The target is the Fibrobacter succinogenes major paralogous domain-containing protein, from Bacteroidota.

Target sequence: MFSPSPRRPALILAIICLLLSQQNVAQALPDTIRDTQGNTYLTRIYSSNLCWMTVNLATNIPGSYGYETSDKISDSFGRLYTWKSALEGCRLLGNGWHLPTNEEWQQLAQPYGGVRDVAADGGKAAYEALIDSGAAAFNAVYGGRYDPHDSTYHRVDAHGFYWTATATDPAQAWFYNLGRNGRIVNRHPDGQKTEALAVRCVKRIDRNH

Starting minibinder sequence: MFNVTEEERKFLRKIFKEMFEEVEEMAEMTVEELKKASGKKKKIYYRILGDLDDLYDYIQEAKEYLLGKE

Predicted complex (target, then binder):
């Protein structure tokens, strides 16, 4: 004759927790993140222990601009961000996500020989690897830039311009440039912080948790 | 946009190829000078590299105007 035992509820809770843990693991998409607006971003871990977004940021925040008045548009372009909104847009993802530094961009390109002013091949192999459909699966795209001062787009479908977090002075920061025609990865120290460029966010992988 | 003969196309392809190669040579020379420069003097060479990157666009636009997309 079995007496009621408080262990029956505890066993049921343990089974539910195991099921929920399995469901959470099965629902985990470690190569995907979301912003608070429902945009989903594919991600990939590269050799520098950095996890990069492999699509452009699309979070709609102050200082970000869509392509509503551009003659050229692609769903893959995301939005363009002033430098301050680029910093904020990556920070808002939480969990250690940030706008990459100039050094972090160089680390991304280094396995492919590096960028134009470093690489022996002038940045050609890095371009082929990082551009859309390239072997690195980074999928850089040609979103161009936007000047909010006069509401004009420049180089859309011709250049991917990407912010770094590395300022060079109060008005300027480093940015990266993948041009359709030059087919190199270039970097420039004179990005005007008031202009809007594309954004990829990055997170350092903490193995020690 | 232009109705060019195949012989004219062959000549123009050669000219545009040489223009792209010259831009690449100028970029390589500029990187060598950049490596010799110190500190803030690098800014001039980075500007030149940016202008050469834009020059690729202008050459390609001229090529497409004369030959169409190939």
């Amino acid at each position: 004759m079995f007496s009621p035992s408080p262990r029956r509820p505890a066993l049921i809770l343990a089974i539910i927790c195991l099921l929920l843990s399995q469901q959470n693991v099965a629902q985990a998409l470690p190569d995907t993140i979301r912003d608070t607006q429902g945009n989903t971003y594919l991600t990939r871990i590269y050799s520098s222990n950095l996890c990069w977004m492999t699509v452009n940021l699309a979070t709609n925040i102050p200082g970000s601009y869509g392509y509503e008045t551009s003659d050229k548009i692609s769903d893959s372009f995301g939005r363009l961000y002033t430098w301050k909104s680029a910093l904020e847009g990556c920070r808002l993802l939480g969990n250690g996500w940030h706008l990459p530094t100039n050094e972090e961009w160089q680390q991304l390109a280094q396995p492919y020989g590096g960028v134009r002013d470093v690489a022996a091949d002038g940045g050609k192999a890095a371009y082929e690897a990082l551009i859309d459909s390239g072997a690195a699966a980074f999928n850089a795209v040609y979103g161009g830039r936007y000047d909010p001062h006069d509401s004009t787009y420049h180089r859309v479908d011709a250049h991917g311009f990407y912010w770094t977090a590395t300022a060079t002075d109060p008005a300027q920061a480093w940015f990266y440039n993948l041009g359709r025609n030059g087919r190199i990865v270039n970097r420039h120290p004179d990005g005007q912080k008031t202009e809007a460029l594309a954004v990829r966010c990055v997170k350092r992988i903490d193995r020690n948790h | 946009m232009f109705n060019v003969t195949e012989e004219e196309r062959k000549f123009l392809r050669k000219i545009f190829k040489e223009m792209f190669e010259e831009v690449e040579e100028m970029a390589e020379m500029t990187v060598e000078e950049l490596k010799k420069a110190s500190g803030k003097k690098k800014k001039i060479y980075y500007r030149i590299l940016g202008d050469l990157d834009d020059l690729y666009d202008y050459i390609q636009e001229a090529k497409e105007y004369l030959l169409g997309k190939e």

Every structure and change in binding described here is a computed prediction, not a measurement.

Problem: Suppose we need a binder at least as good as the starting design. Does the K35E mutant clear that bar?

Solution: Yes, and it is predicted to surpass it. Lys35, in the binder's first helix, only grazes target Asp117, and the glutamate makes no lasting target contact. The contacts do not explain the gain, but K35E is carried forward, making this mutant the parent sequence.

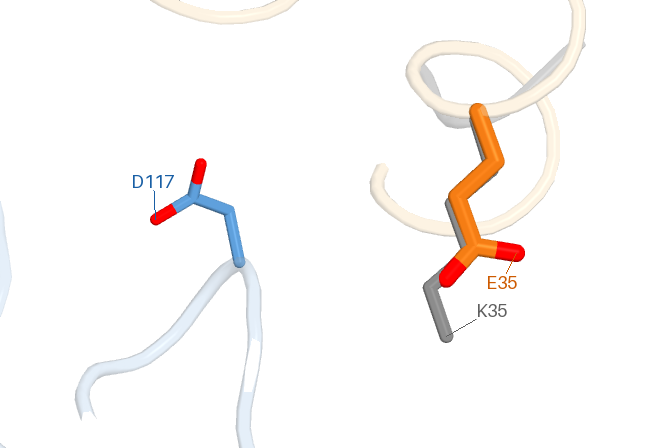
K35E beside target Asp117, with the old side chain in gray, the new one in orange and the target in blue. Dashes in these pictures mark polar contacts in a single prediction; the description keeps to bonds found in a majority of the models.

Problem: Would the E35H+G50Y mutant be preferred over the parent sequence for engaging the target?

Solution: Yes, it is predicted to bind better. Binder His35 now hydrogen-bonds to the backbone of target Asp117. In the binder's second helix, Gly50 hardly reaches target His188, whereas Tyr50 lies against target Phe161, Phe175 and His188, plausibly covering an aromatic patch that glycine leaves bare.

Binder Tyr46 also trades a hydrogen bond to target Arg187 for a backbone hydrogen bond with His188. Binder Asp53 settles against target Ile184, while binder Asp57 eases off target His159. Neither edit can claim the gain alone, and both enter the parent sequence.

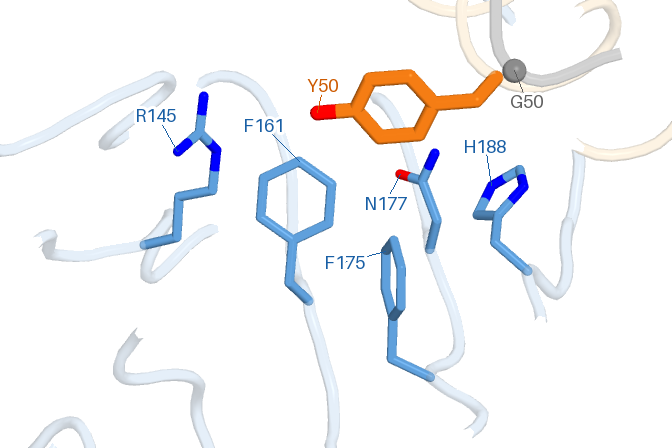
G50Y among target Arg145, Phe161, Phe175, Asn177 and His188.

Problem: Will L49E+Y56T let the binder engage the target more strongly?

Solution: No, less strongly, according to the prediction. Binder Leu49 rests against target Arg116, while Glu49 forms a salt bridge with it and a hydrogen bond to target Asn186. However, the small Thr56 only skims target Asn181 and Gly182, which binder Tyr56 covers, and binder Val31 and Leu34 lose contact with target Arg116 and Asp117, respectively. The new polar bonds apparently fail to repay the lost packing.

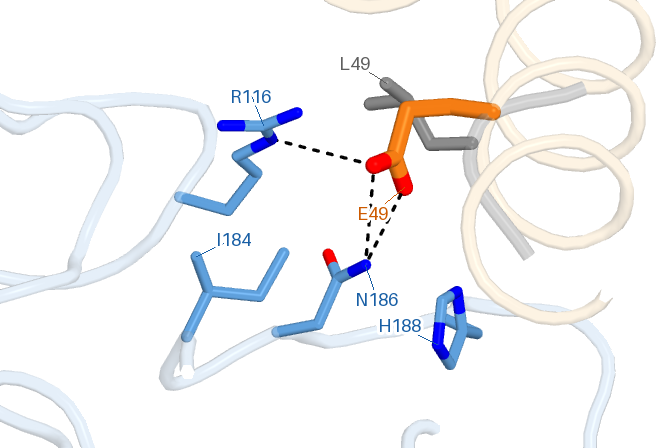
L49E with target Arg116, Ile184, Asn186 and His188.

Problem: If D54L goes into the binder, is the complex more or less stable?

Solution: Less stable, as modelled. Asp54, in the binder's second helix, forms a salt bridge with target Arg155. Leucine leans on target His159 instead and has no charge to offer the arginine, a likely reason for the decline. The salt bridge from binder Glu24 to target Lys124 also disappears.

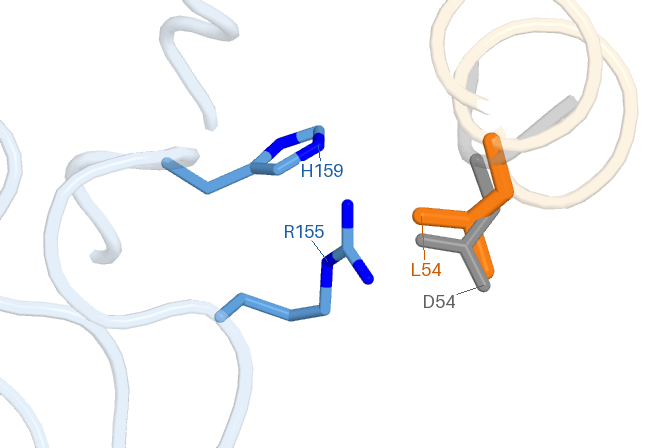
D54L beside target Arg155 and His159.

Problem: Does the D54L+Y58D mutant at least match the parent sequence?

Solution: No, its predicted binding falls short. Binder Asp58 forms a salt bridge with target Arg155, replacing the hydrogen bond from Tyr58. Binder Leu54 gives up the original bridge, though it touches target Arg155 and His159 and makes a backbone hydrogen bond with the arginine. Supplying the negative charge one helical turn along does not appear to make up for D54L.

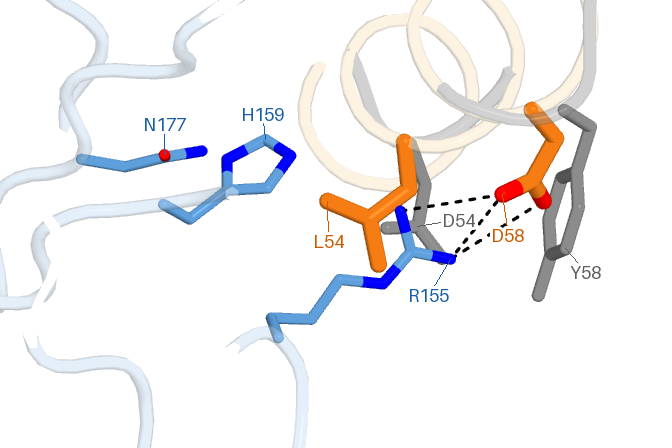
D54L+Y58D with target Arg155, His159 and Asn177.

Problem: Is the Y56E mutant preferable to the parent sequence?

Solution: No, the parent sequence is expected to bind better. Binder Glu56 touches target Gly182 and hydrogen-bonds to its backbone, but lacks the tyrosine's contact with target Asn181. Binder Asp53 also slips off target Ile184. This single edit suggests that a broad ring suits this target loop better than a flexible, charged side chain.

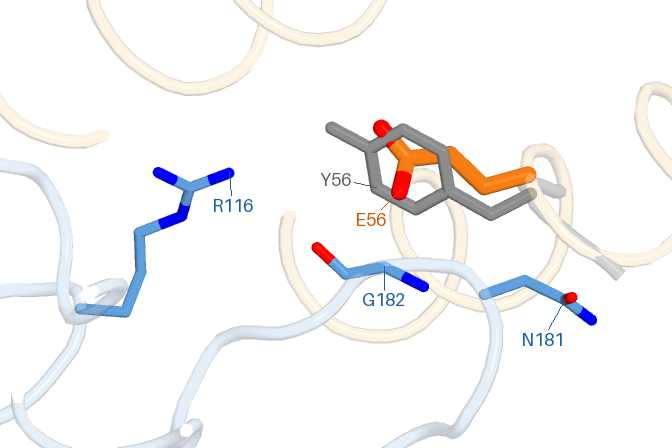
Y56E near target Arg116, Asn181 and Gly182.

Problem: Will R47Y+Y50E give the binder a stronger hold on the target?

Solution: No, a far weaker one is predicted. In the parent sequence, Arg47 pairs with target Asp190, and Tyr50 meets target Phe161, Phe175 and His188. The mutant cannot be placed reliably on the target, so its contacts are unknown. Removing a salt bridge and bringing a carboxylate to an aromatic patch could both be costly.

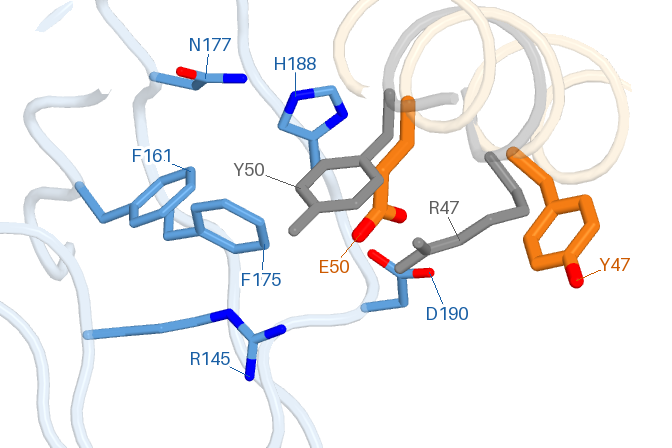
R47Y+Y50E with target residues including Phe161, Phe175, His188 and Asp190.

Problem: With F20M+E24R in the binder, would the complex be more or less stable?

Solution: Far less stable, by computation. In the binder's first helix, Phe20 just brushes target Asn181, while Glu24 forms salt bridges with target Arg116 and Lys124. Neither replacement keeps a steady target contact. An arginine facing two positive residues is probably repelled, although losing the phenylalanine may matter too.

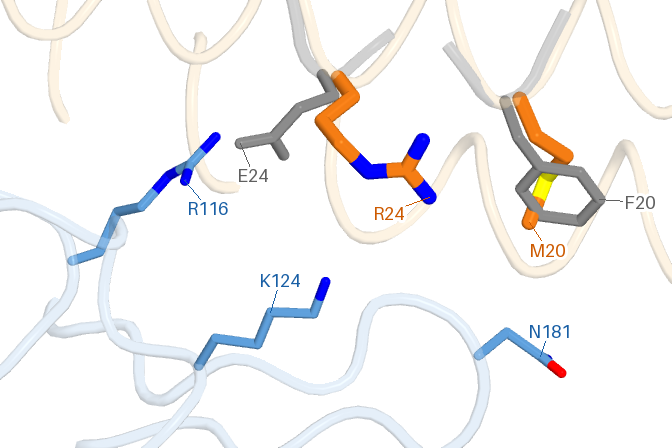
F20M+E24R with target Arg116, Lys124 and Asn181.

Problem: The parent sequence sets the bar. Does the D53Y+Q60H mutant clear it?

Solution: No, it is predicted to fall short. Binder Asp53 hydrogen-bonds to target Asn177 and Asn186; tyrosine gives up both bonds for one to target Arg116, while staying against Ile184. That arginine gains binder Glu28 as a partner but loses Glu24, Val31 and Leu49, so the bulky ring may disturb its surroundings. Binder His60 keeps the glutamine's contact with target Asn181 and adds a hydrogen bond, but its own effect cannot be separated.

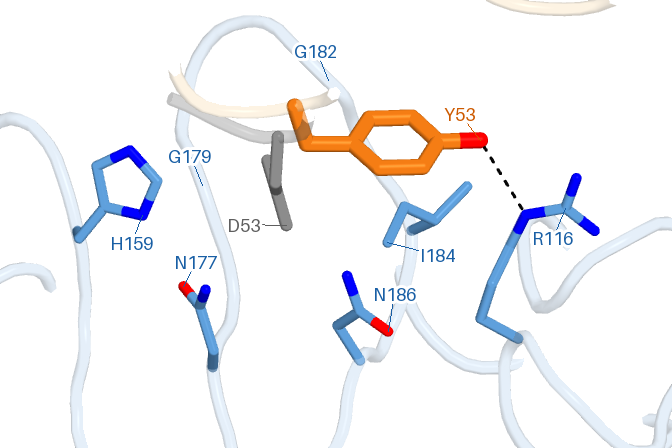
D53Y among target residues including Arg116, Asn177, Ile184 and Asn186.

Problem: Which is preferred for engaging the target, the L34M+Y46L mutant or the parent sequence?

Solution: The parent sequence, by a wide predicted margin. Binder Met34 touches target Asp117 as leucine does. Binder Leu46 retains the tyrosine's contacts with target Asp117, Trp174 and Pro189, but has no hydroxyl to hydrogen-bond to the aspartate. Binder Lys43 also loses its bond to target Gln172. These bonds may matter, though the paired edits leave the cause of so large a drop uncertain.

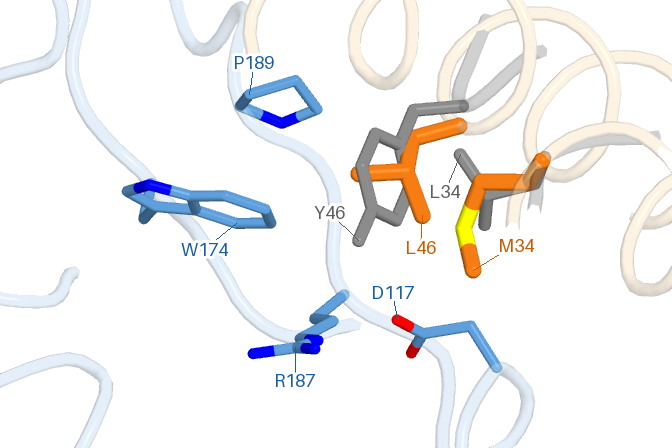
L34M+Y46L with target Asp117, Trp174, Arg187 and Pro189.

Problem: Does A27P+R47L let the binder grip the target more tightly?

Solution: No, the computed grip is much weaker. Binder Ala27 lies at the fringe of target Arg116, and binder Arg47 bridges to target Asp190, but no trustworthy arrangement emerges for the mutant. Proline may distort the first helix, and leucine cannot supply the salt bridge.

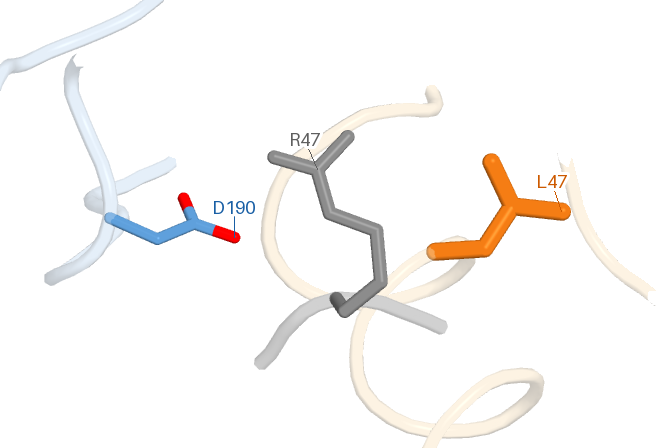
R47L near target Asp190, with the mutant laid onto the pose of the parent sequence.

Problem: If L66F goes into the binder, what happens to the stability of the complex?

Solution: It is predicted to stay about the same. Position 66 lies near the end of the binder's second helix, where neither leucine nor phenylalanine makes sustained contact with the target. The parent sequence keeps Leu66.

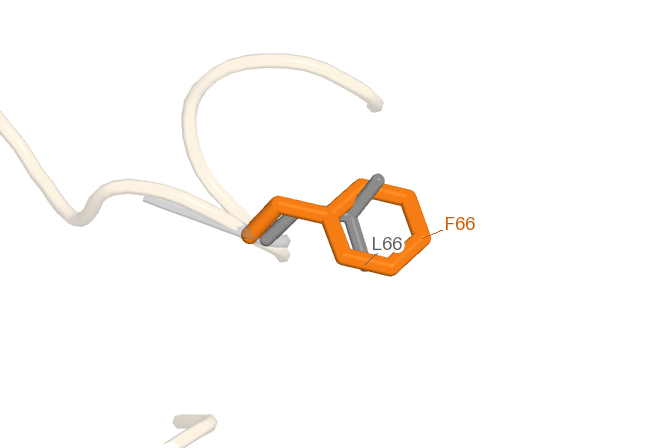
L66F, with no target residue close enough to be drawn.

Problem: Is the Y46K mutant at least as good as the parent sequence?

Solution: No, it falls far short in the prediction. Binder Tyr46 sits against target Trp174 and Pro189 while hydrogen-bonding to target Asp117. With lysine, the binder has no dependable modelled position. Although a positive charge might seem to suit the aspartate, this single edit suggests that the site depends on the ring, its hydroxyl or both.

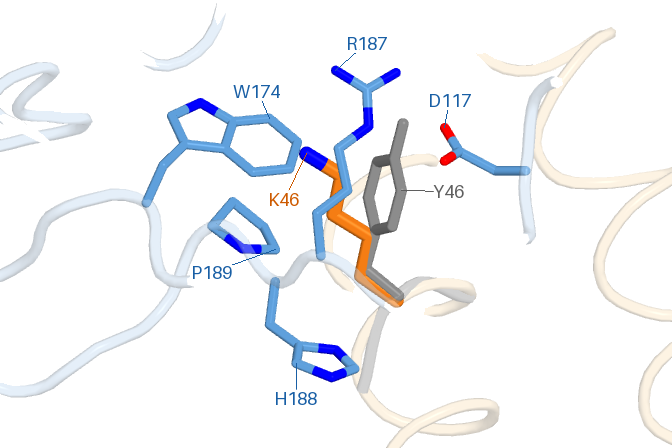
Y46K laid onto the pose of the parent sequence, with target Asp117, Trp174, Arg187, His188 and Pro189.

Problem: Would the R47P+Y56L mutant be favored over the parent sequence?

Solution: No, the parent sequence has far better predicted binding. Binder Pro47 scarcely reaches target Asp190, the arginine's salt-bridge partner, and may also bend the second helix. Binder Leu56 keeps the tyrosine's contact with target Asn181 but not Gly182. Binder Lys43 and Tyr46 lose hydrogen bonds with target Gln172 and His188, respectively, consistent with a local disturbance.

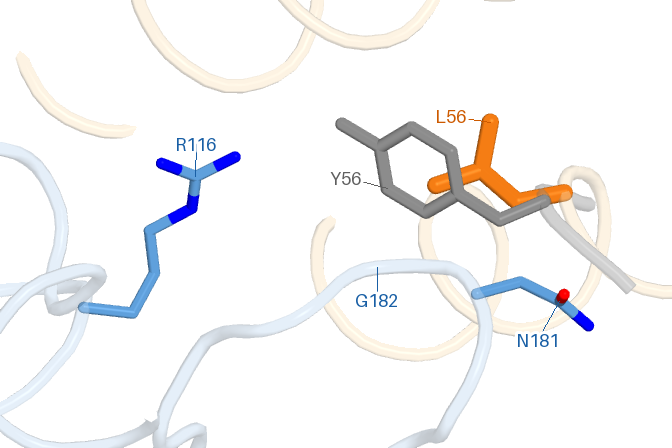
Y56L near target Arg116, Asn181 and Gly182.

Problem: Will H35W+D53N strengthen the binder's engagement with the target?

Solution: No, it is expected to weaken it. Binder Trp35 preserves the histidine's hydrogen bond to the backbone of target Asp117 and adds packing there. Binder Asn53 touches target His159 and Ile184 but lacks the aspartate's bonds to target Asn177 and Asn186. Their loss is a plausible cause, though neither edit is tested alone.

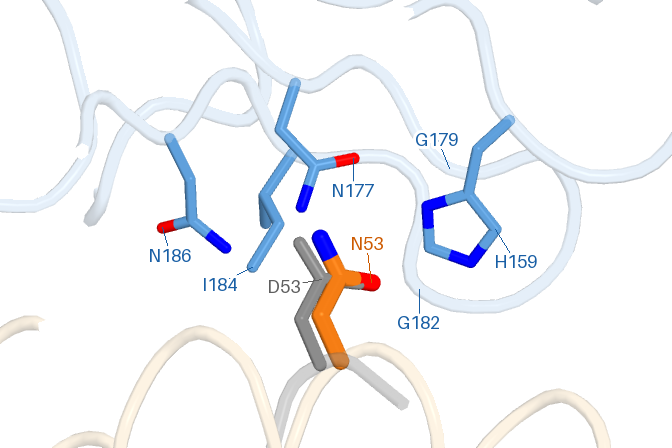
D53N among target residues including His159, Asn177, Ile184 and Asn186.

Problem: Would K43H make the complex more or less stable?

Solution: About equally stable, as modelled. Lys43, in the binder's second helix, hydrogen-bonds to target Gln172, whereas histidine rests on target Pro189. Binder Leu34 also loses touch with target Asp117. The changes seem to balance, and the parent sequence retains Lys43.

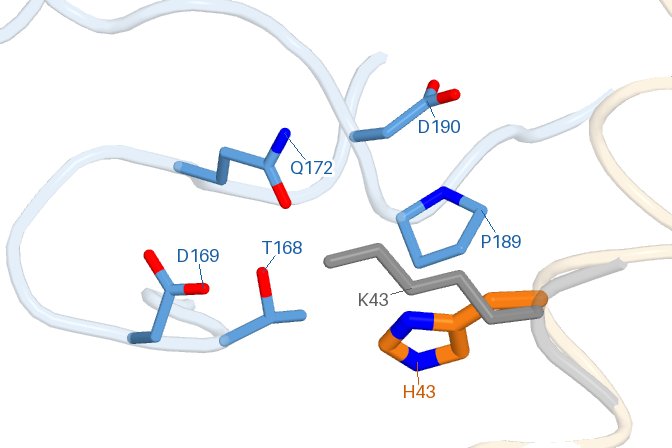
K43H with target Thr168, Asp169, Gln172, Pro189 and Asp190.

Problem: Does the Y56Q mutant meet the standard of the parent sequence?

Solution: No, its computed binding is weaker. Like tyrosine, binder Gln56 contacts target Asn181 and Gly182, yet binder Asp53 again comes away from target Ile184. Since neutral glutamine and charged glutamate both fall short, the missing ring is a likelier explanation than charge alone.

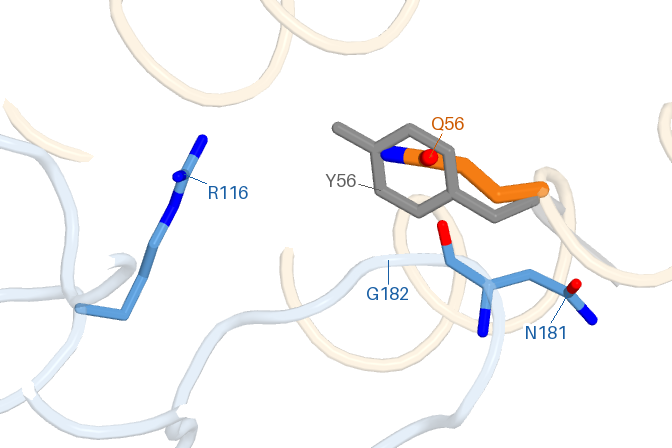
Y56Q near target Arg116, Asn181 and Gly182.

Problem: For engaging the target, would the L49F+Y58E mutant be preferred to the parent sequence?

Solution: No, the parent sequence is predicted to bind better. Binder Phe49 extends the leucine's contact with target Arg116 to Asp117, but binder Val31 loses both, perhaps crowded out. Binder Glu58 makes only glancing contact with target Arg155, despite its opposite charge, and the tyrosine's hydrogen bond is gone. Either edit could be responsible.

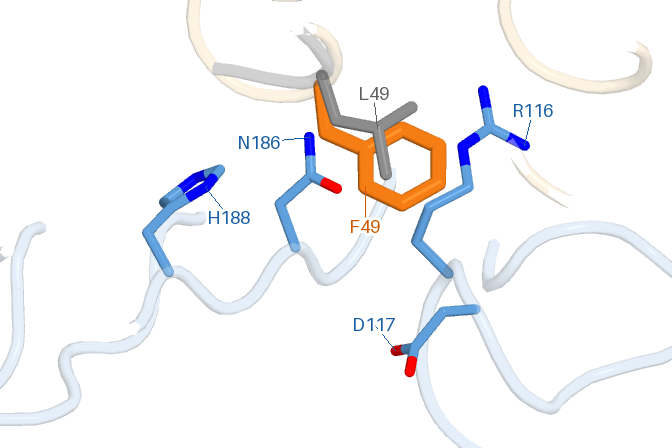
L49F with target Arg116, Asp117, Asn186 and His188.

The best design overall carries K35H+G50Y, reached through K35E and then E35H+G50Y. It is predicted to bind far better than the start, with a confidently modelled interface.

Final sequence: MFNVTEEERKFLRKIFKEMFEEVEEMAEMTVEELHKASGKKKKIYYRILYDLDDLYDYIQEAKEYLLGKE

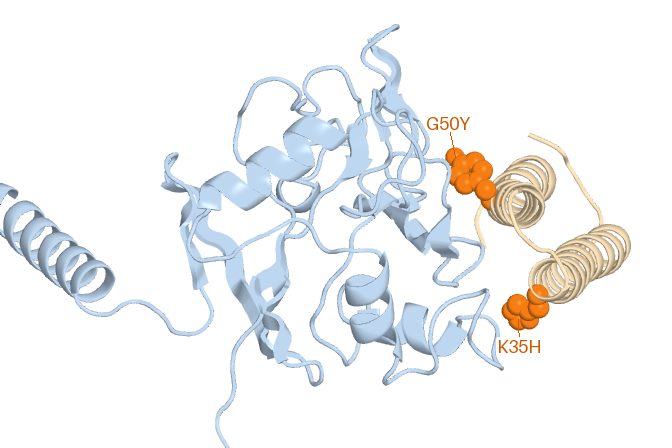
The whole final complex, with the target in pale blue, the binder in pale orange and the changed side chains, His35 and Tyr50, as orange spheres.

What does this target want from a binder? The predictions favor tyrosines along the binder's second helix: Tyr46 against target Asp117, Trp174 and Pro189; Tyr50 on target Phe161, Phe175 and His188; and Tyr56 over target Asn181 and Gly182. Single edits support Tyr46 and Tyr56, while Tyr50 shares its credit with binder His35, which bonds to the target backbone.

Around these rings, they favor matched polar partners: binder Asp54 for target Arg155 and, on the evidence of paired edits, binder Glu24 for target Arg116 and Lys124, binder Arg47 for target Asp190, and binder Asp53 for target Asn177 and Asn186. The binder's aliphatic Val31, Leu34 and Leu49 cover target Arg116 and Asp117, and its positions 43 and 66 tolerate the edits tried. The predictions argue against removing or reversing the matched charges at 24, 47 and 54, putting proline in the helices, or trading the interface tyrosines for smaller or charged side chains, even when a new polar bond appears.